# Mutating a minibinder against a Chitinophaga ATPase

The target, an ATPase from Chitinophaga or one domain of it: MHPQKIITNTEGKIMEPTSYDLALEAICIKGKEIYGPGYKITSETEPVILKLLTWFLLDEARAAKEGISLNKGILLAGPIGCGKSALMRIFRSLASEVLPFAMISCDQVSLDFAKHGAVAIEQLTTRSFSVNDRPLARCFENLGHEGNLSHYGDKTDLMRMILSVRYDLFIKYGMLTHITTNLDPAEIEERYGYRIRSCMREMFNIIAFPASSPDLRK

The starting 63-residue minibinder: SVSDLLDPDVEYTDEELAIAEDAYAALVRTFGEAGVANPLNRDFLRSVMELHVRAVVERNARR

The two are predicted to dock like this:
């Protein structure tokens, strides 16, 4: 069949909304409930939200077209202040029973380690299973939080270890990991090393906000 | 059916049910009957349905 022209008003009626229009409406409504009436889906955020919707709605056909694997976690990348973690919280609230994931900042990981030592790391890695032995999905927020490439040996070493162990558990059991970060791939490799960057390529769908946000790169 | 995406503990008005049927038809057009019935999607699709029904009722009430 040849490419089709856009079908317009063949019956004299306005086209009905699509399921993605309904899903975008739900995101906007939930965003306003969580973050206030000023929350809006913008031209910069809508493409990102559509890719996340493809993943969370388990849309196999669209995922294949967009190069999204429904068997990998999400790495949501973008500049500081673009709303990465807020968006992940909105999606978590809509999918809390079937696709649950806990969220923890990379800074909080360090605080938990200071309090509980290795037990805190084990809870995020080798013990990250439900009482029914299902692997628990987790989102680590603000990977490389000090984003200016300052070296925090303990924080960097902790997240390197956590990601390495969770990669093994992803391979063995399908354990999903999500990340929000303002780092680009070169910054990730510089900070965490080639091996971790390689693991992350296998673990994640990379979904990025446009670099065209108002922040200047001068 | 549409009832699979509605809260069984809620009594819906005829207006709400009509709105839900239209939204359900849109979901079926995109995902097919099998996709809408997928239990892995159900939590998300129920949330979409409930928020849509609420939004349309509120919009209609403002008129």
């Amino acid at each position: 069949m040849h490419p089709q022209k856009i079908i317009t008003n063949t019956e004299g009626k306005i086209m009905e909304p699509t399921s993605y229009d309904l899903a975008l409406e739900a995101i906007c409504i939930k965003g306003k409930e969580i973050y206030g009436p000023g929350y809006k889906i913008t031209s910069e955020t809508e493409p990102v939200i559509l890719k996340l919707l493809t993943w969370f709605l388990l849309d196999e056909a669209r995922a294949a077209k967009e190069g999204i694997s429904l068997n990998k976690g999400i790495l949501l990348a973008g500049p500081i202040g673009c709303g990465k973690s807020a968006l992940m919280r909105i999606f978590r609230s809509l999918a809390s029973e079937v696709l649950p994931f806990a969220m923890i900042s990379c800074d909080q990981v360090s605080l938990d380690f200071a309090k509980h030592g290795a037990v805190a790391i084990e809870q995020l890695t080798t013990r990250s299973f439900s009482v029914n032995d299902r692997p628990l999905a987790r989102c680590f927020e603000n990977l490389g939080h000090e984003g200016n490439l300052s070296h925090y040996g303990d924080k960097t070493d902790l997240m390197r270890m956590i990601l390495s162990v969770r990669y093994d558990l992803f391979i063995k059991y399908g354990m999903l990991t999500h990340i929000t970060t303002n780092l680009d791939p070169a910054e990730i490799e510089e900070r965490y090393g080639y091996r971790i960057r390689s693991c992350m390529r296998e673990m994640f769908n990379i979904i990025a906000f446009p670099a065209s946000s108002p922040d200047l790169r001068k | 059916s549409v009832s699979d995406l509605l809260d069984p503990d809620v009594e819906y008005t005829d207006e709400e049910l009509a709105i839900a049927e239209d939204a359900y038809a849109a979901l079926v057009r995109t995902f097919g009957e099998a996709g809408v019935a997928n239990p892995l999607n159900r939590d998300f699709l129920r949330s979409v349905m409930e928020l849509h029904v609420r939004a349309v009722v509120e919009r209609n009430a403002r008129r």

The binder's third helix meets a largely hydrophobic target surface, including Leu22, Ala26, Phe56, Leu57 and Leu94, bordered by Glu25, Glu33 and Glu97. Its first helix reaches the target's Ser19, and a loop lies against Leu57 and Leu58. Every structure and effect described here is computed rather than measured.

## Leucine in place of Phe44

Predicted affinity falls relative to the incumbent, the best design so far. From the third helix, phenylalanine reaches the target's Leu53, Phe56, Leu57, Phe91, Leu94 and Ala95. Leucine keeps only Phe56, Leu57 and Leu94, probably filling the pocket less completely.

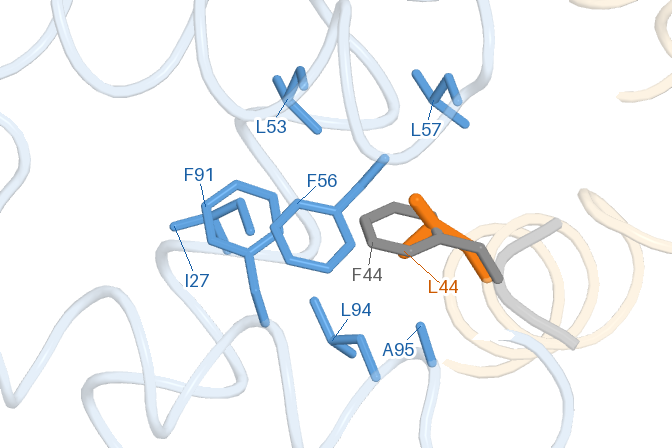
Leucine in place of Phe44 near Phe56, Leu57 and Leu94, with old side chain gray, new orange and target residues blue. Each close-up shows one of several predicted models, with close polar atoms joined by dashes; the description keeps to bonds found in a majority of the models.

## Arginine in place of Asp43

This mutation is predicted to reduce affinity. Although the target's Glu97 shares its charge, the third-helix aspartate hydrogen-bonds to that residue's backbone and nestles against Ala95 and Val98. Arginine only grazes this stretch, suggesting that fit matters more here than opposite charge.

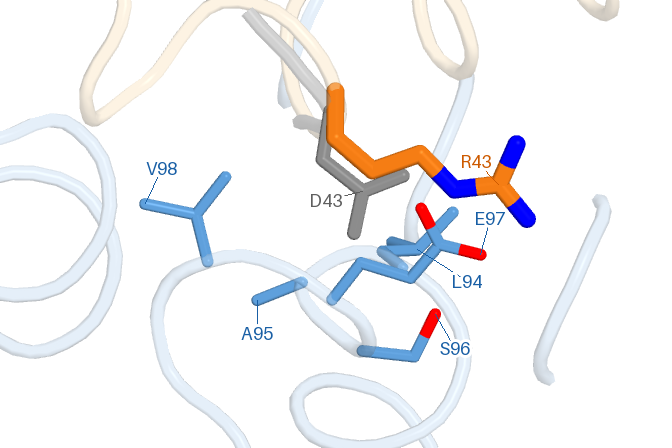
Arginine in place of Asp43, by the target's Leu94 through Val98.

## Arginine in place of Leu27

The computed outcome is strongly negative for binding. Leu27, in the first helix, rests on the target's Ser19 and makes a backbone hydrogen bond to it. The variant has no reliable docked structure, perhaps because this spot cannot accommodate a charge.

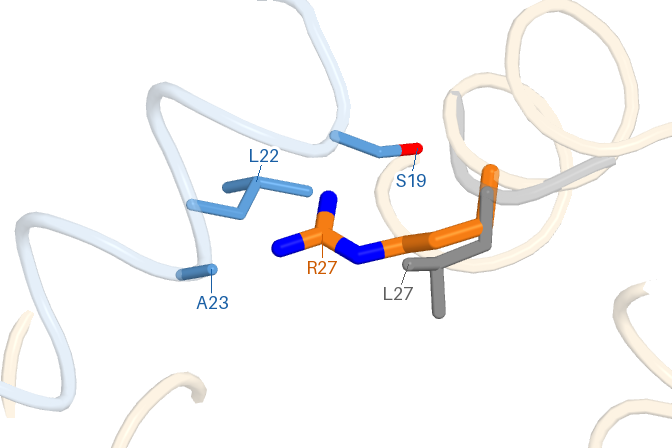
Arginine in place of Leu27, overlaid on the earlier pose by the target's Ser19, Leu22 and Ala23.

## Threonine in place of Ser47

This variant is expected to bind far less tightly. The third-helix serine hydrogen-bonds to the backbone of the target's Leu94. Threonine hardly reaches that residue, and the binder's Asp43 loses its bond to Glu97. Branching so near the backbone may spoil the fit.

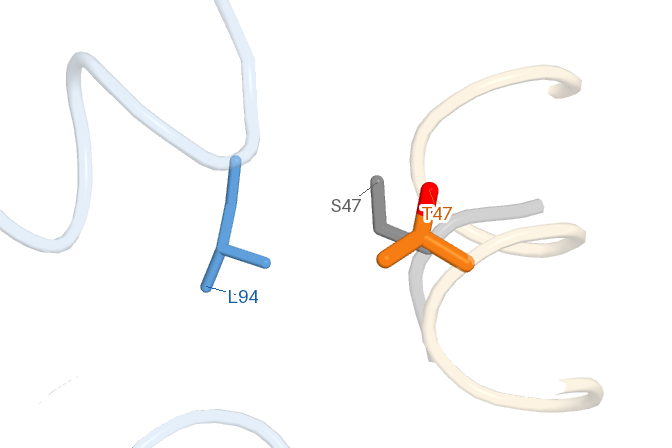
Threonine in place of Ser47, beside the target's Leu94.

## Valine in place of Leu40

Modelled affinity decreases. Both side chains touch the target's Leu58 and Val98, but the neighbouring Asn41 loses its hydrogen bond to the target's Leu57 backbone, so valine may shift the binder's loop.

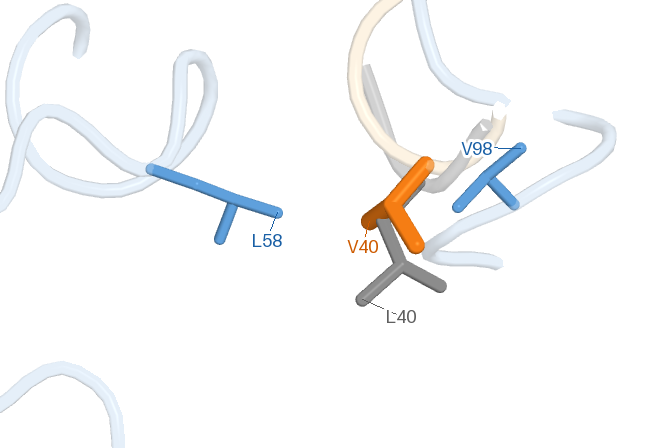
Valine in place of Leu40, with the target's Leu58 and Val98.

## Phenylalanine in place of Leu27

This mutation is predicted to enhance affinity, and the variant becomes the incumbent. The packing and backbone hydrogen bond to the target's Ser19 are unchanged, so the contacts do not explain the gain. A broader nonpolar side chain may simply sit better here.

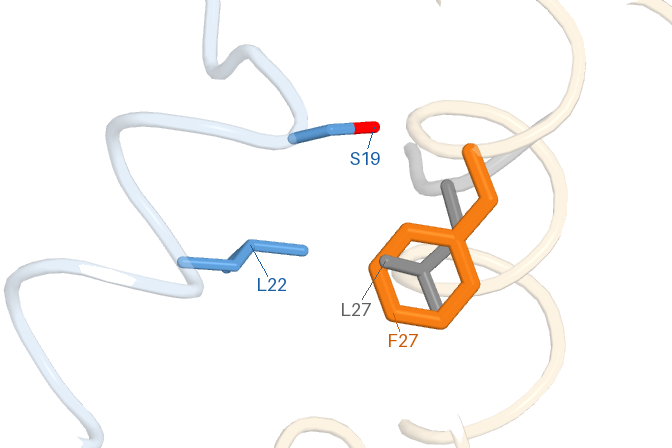
Phenylalanine in place of Leu27, near the target's Ser19 and Leu22.

## Aspartate in place of Phe44

The computed effect on binding is severely negative, and no convincing complex emerges. A carboxylate among the target's Phe56, Leu57 and Leu94 would give up water with little to compensate, a likely cause.

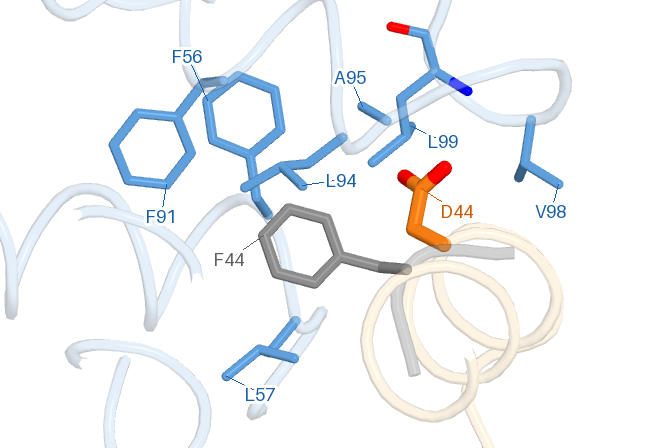
Aspartate in place of Phe44, overlaid on the earlier pose near the target's Phe56, Leu57 and Leu94.

## Tyrosine in place of Leu40

The binder is expected to hold less tightly than the incumbent. Tyrosine keeps the target's Val98 but loses Leu58. Together with valine, this suggests that leucine's shape suits the loop in this design.

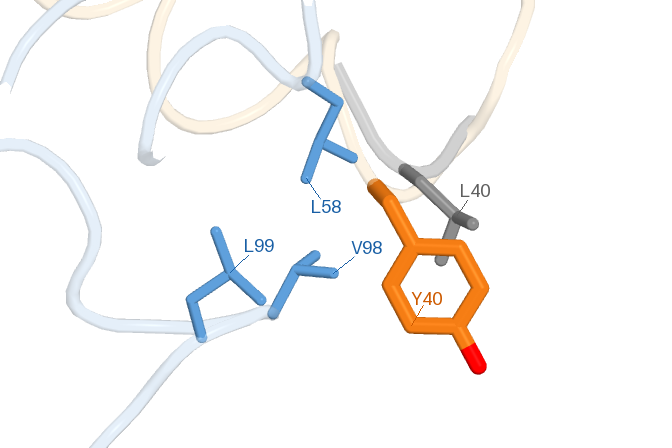
Tyrosine in place of Leu40, near the target's Leu58, Val98 and Leu99.

## Threonine in place of Pro39

Predicted affinity rises, and the mutation is carried forward. Neither residue at this second-helix position does more than brush the target. However, the binder's Asn41 gains hydrogen bonds with the target's Phe56 and Leu57 backbones, while Leu40 slips off Leu58 and Val98. Removing the rigid proline may let the loop resettle.

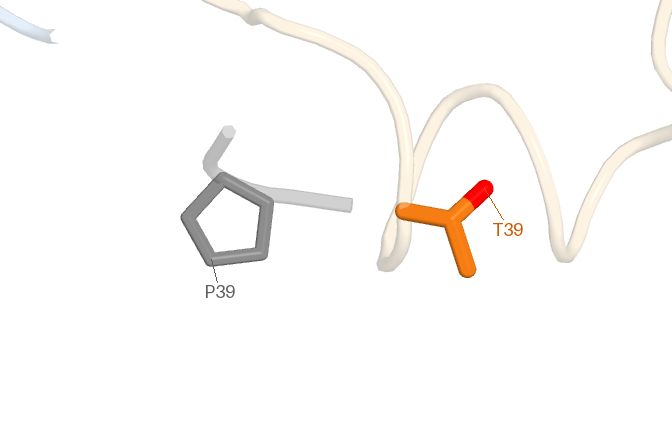
Threonine in place of Pro39, with the old binder overlaid on the new pose and no target residue close enough to draw.

## Histidine in place of Phe31, phenylalanine in place of Asn41 and Val48

This combination is predicted to reduce affinity sharply. In the first helix, His31 hydrogen-bonds to the target's Ser19 but leaves Tyr20, and the binder's Ala26 and Phe27 lose their bonds to Ser19. Phe41 forfeits the loop's hydrogen bonds. In the third helix, Phe48 trades the target's Leu22 for Leu53 and Leu94. No single mutation can be blamed.

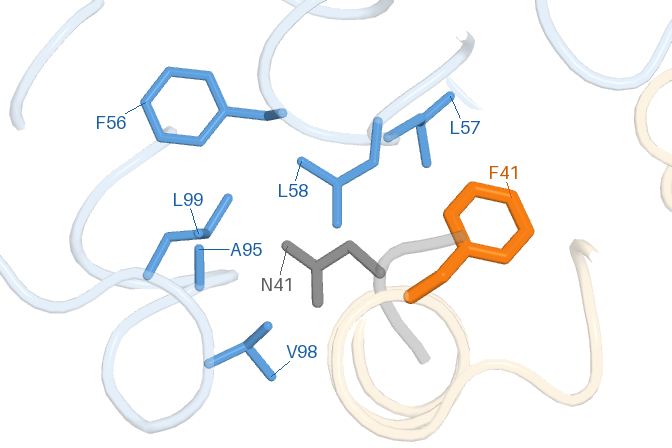
Phenylalanine in place of Asn41, near the target's Phe56, Leu57 and Leu58.

## Lysine in place of Leu40, histidine in place of Asn41, isoleucine in place of Leu45

Computed binding is about flat, so the incumbent stays. Lys40 rests on the target's Leu58, and His41 keeps a hydrogen bond to the Leu57 backbone. Ile45, in the third helix, lets go of Leu57, and the first helix loses bonds to Ser19. The retained polar contact at 41 may help.

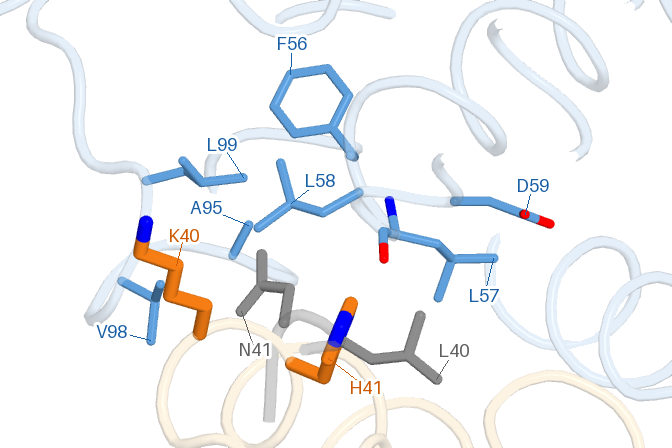
Histidine in place of Asn41 and lysine in place of Leu40, along the target's Phe56 through Asp59.

## Asparagine in place of Arg46

This variant is expected to bind less tightly. Neither side chain at this third-helix position makes a lasting target contact, leaving the cause unclear. Arginine may favor the helix or attract the target's Glu97 from a distance.

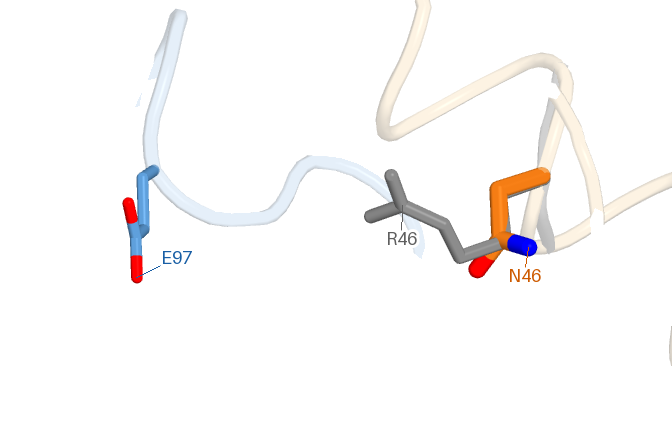
Asparagine in place of Arg46, near the target's Glu97.

## Alanine in place of Arg29, glutamate in place of Asp43, arginine in place of Leu51

Modelled affinity drops steeply, with no dependable binding arrangement. Previously, Arg29 in the first helix bonded to the target's Pro17 backbone, Asp43 to the backbone from Ser96 to Val98, and Leu51 in the third helix covered the target's Ala26 and Ile29. Disturbing any of these could be responsible.

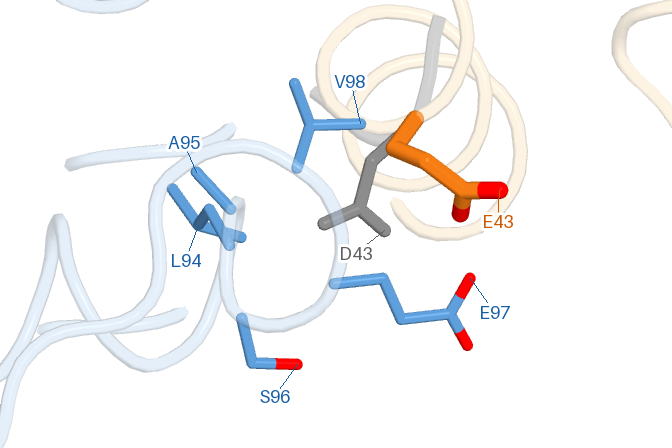
Glutamate in place of Asp43, overlaid on the earlier pose by the target's Leu94 through Val98.

## Leucine in place of Phe44, asparagine in place of Ser47, serine in place of Ala55

This third-helix set is predicted to enhance affinity and becomes the incumbent. Leu44 again covers less of the pocket, while Asn47 preserves the hydrogen bond to the target's Leu94 backbone. Ser55 bonds to the target's Glu25, which alanine only skimmed, and the binder's Arg46 gains a salt bridge to Glu97. Leucine alone was unfavorable in the starting design, so context appears to matter, but no mutation can take individual credit.

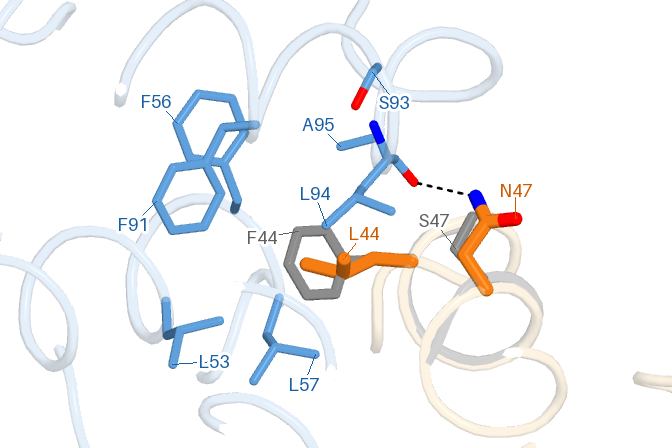
Leucine in place of Phe44 and asparagine in place of Ser47, near the target's Phe56, Leu57 and Leu94.

## Serine in place of Thr30, leucine in place of Asn41, arginine in place of Leu51

The computed outcome is heavily negative for binding, and the complex cannot be placed reliably. Serine trims the first-helix threonine that sat on the target's Ser19, leucine removes the loop's hydrogen-bonding amide, and arginine brings charge to the target's nonpolar Ala26 and Ile29. Their effects cannot be separated.

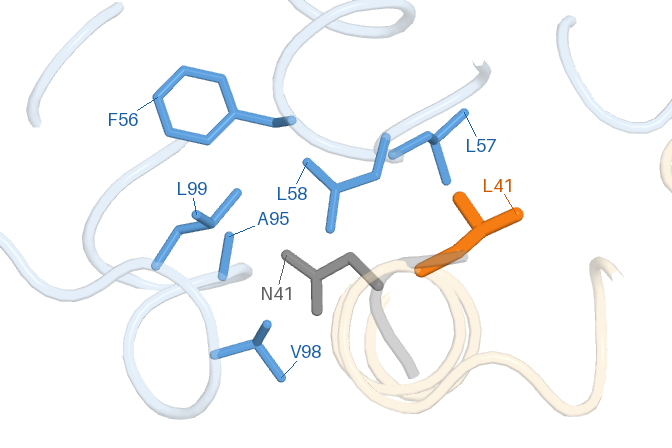
Leucine in place of Asn41, overlaid on the earlier pose near the target's Phe56, Leu57 and Leu58.

## Glutamate in place of Ala23

The binder is expected to hold far less tightly, and no credible docking results. This first-helix alanine only just meets the target's Leu22, but there may be no room for a larger, charged residue.

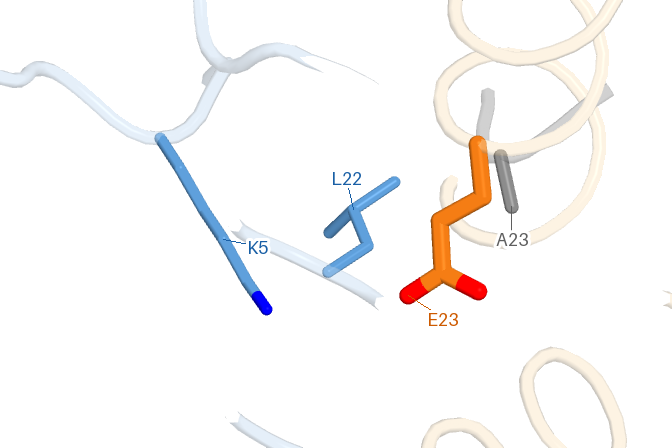
Glutamate in place of Ala23, with the target's Lys5 and Leu22.

## Glutamine in place of Leu44, histidine in place of Arg46, tyrosine in place of Leu51

Predicted affinity falls far below the incumbent's, without a trustworthy bound structure. Glutamine puts a polar group in the hydrophobic pocket, histidine replaces the partner of the target's Glu97, and tyrosine adds bulk over its Ala26 and Ile29. Each could contribute.

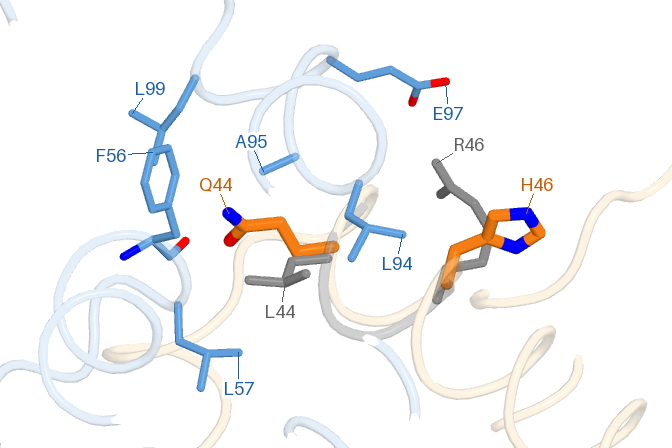
Glutamine in place of Leu44 and histidine in place of Arg46, overlaid on the earlier pose near the target's Leu57, Leu94 and Glu97.

## The final design and what the target wants

The best design carries Phe27, Thr39, Leu44, Asn47 and Ser55, and is predicted to bind far better than the start, with a confidently modelled interface.

Its sequence: SVSDLLDPDVEYTDEELAIAEDAYAAFVRTFGEAGVANTLNRDLLRNVMELHVRSVVERNARR

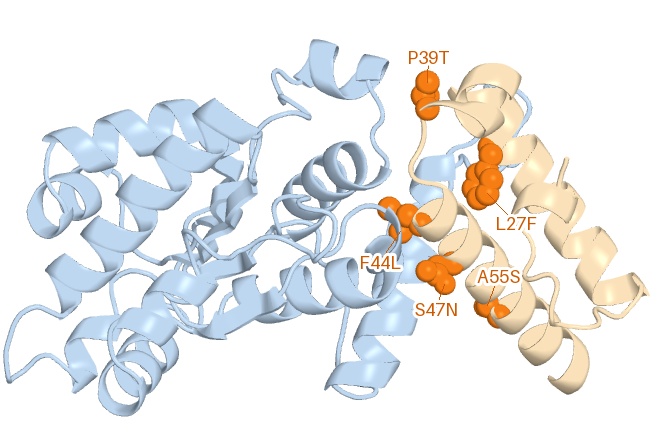
The final complex, with target pale blue, binder pale orange and changed side chains as orange spheres.

The predictions favor a hydrophobic core: phenylalanine or, in a suitable context, leucine at binder position 44, facing the target's Phe56, Leu57 and Leu94. Val48 and Leu51 extend it toward the target's Leu22, Ala26 and Ile29, though they were only changed in combinations. In the first helix, the predictions prefer phenylalanine at 27, against the target's Ser19, and alanine at 23.

Around that core, they favor compact polar residues that bond to the target's backbone: Asn41, Asp43 and serine or asparagine at 47, with threonine rather than proline at 39. At the rim, the best design pairs Arg46 with the target's Glu97, Arg54 with Glu33, and His52, Ser55 and Arg59 with Glu25.

They disfavor glutamate at 23, arginine at 27 or 43, aspartate at 44, valine or tyrosine at 40, asparagine at 46 and threonine at 47. Overall, they favor keeping new charges away from the nonpolar core and preserving the hydrogen bonds along its edge.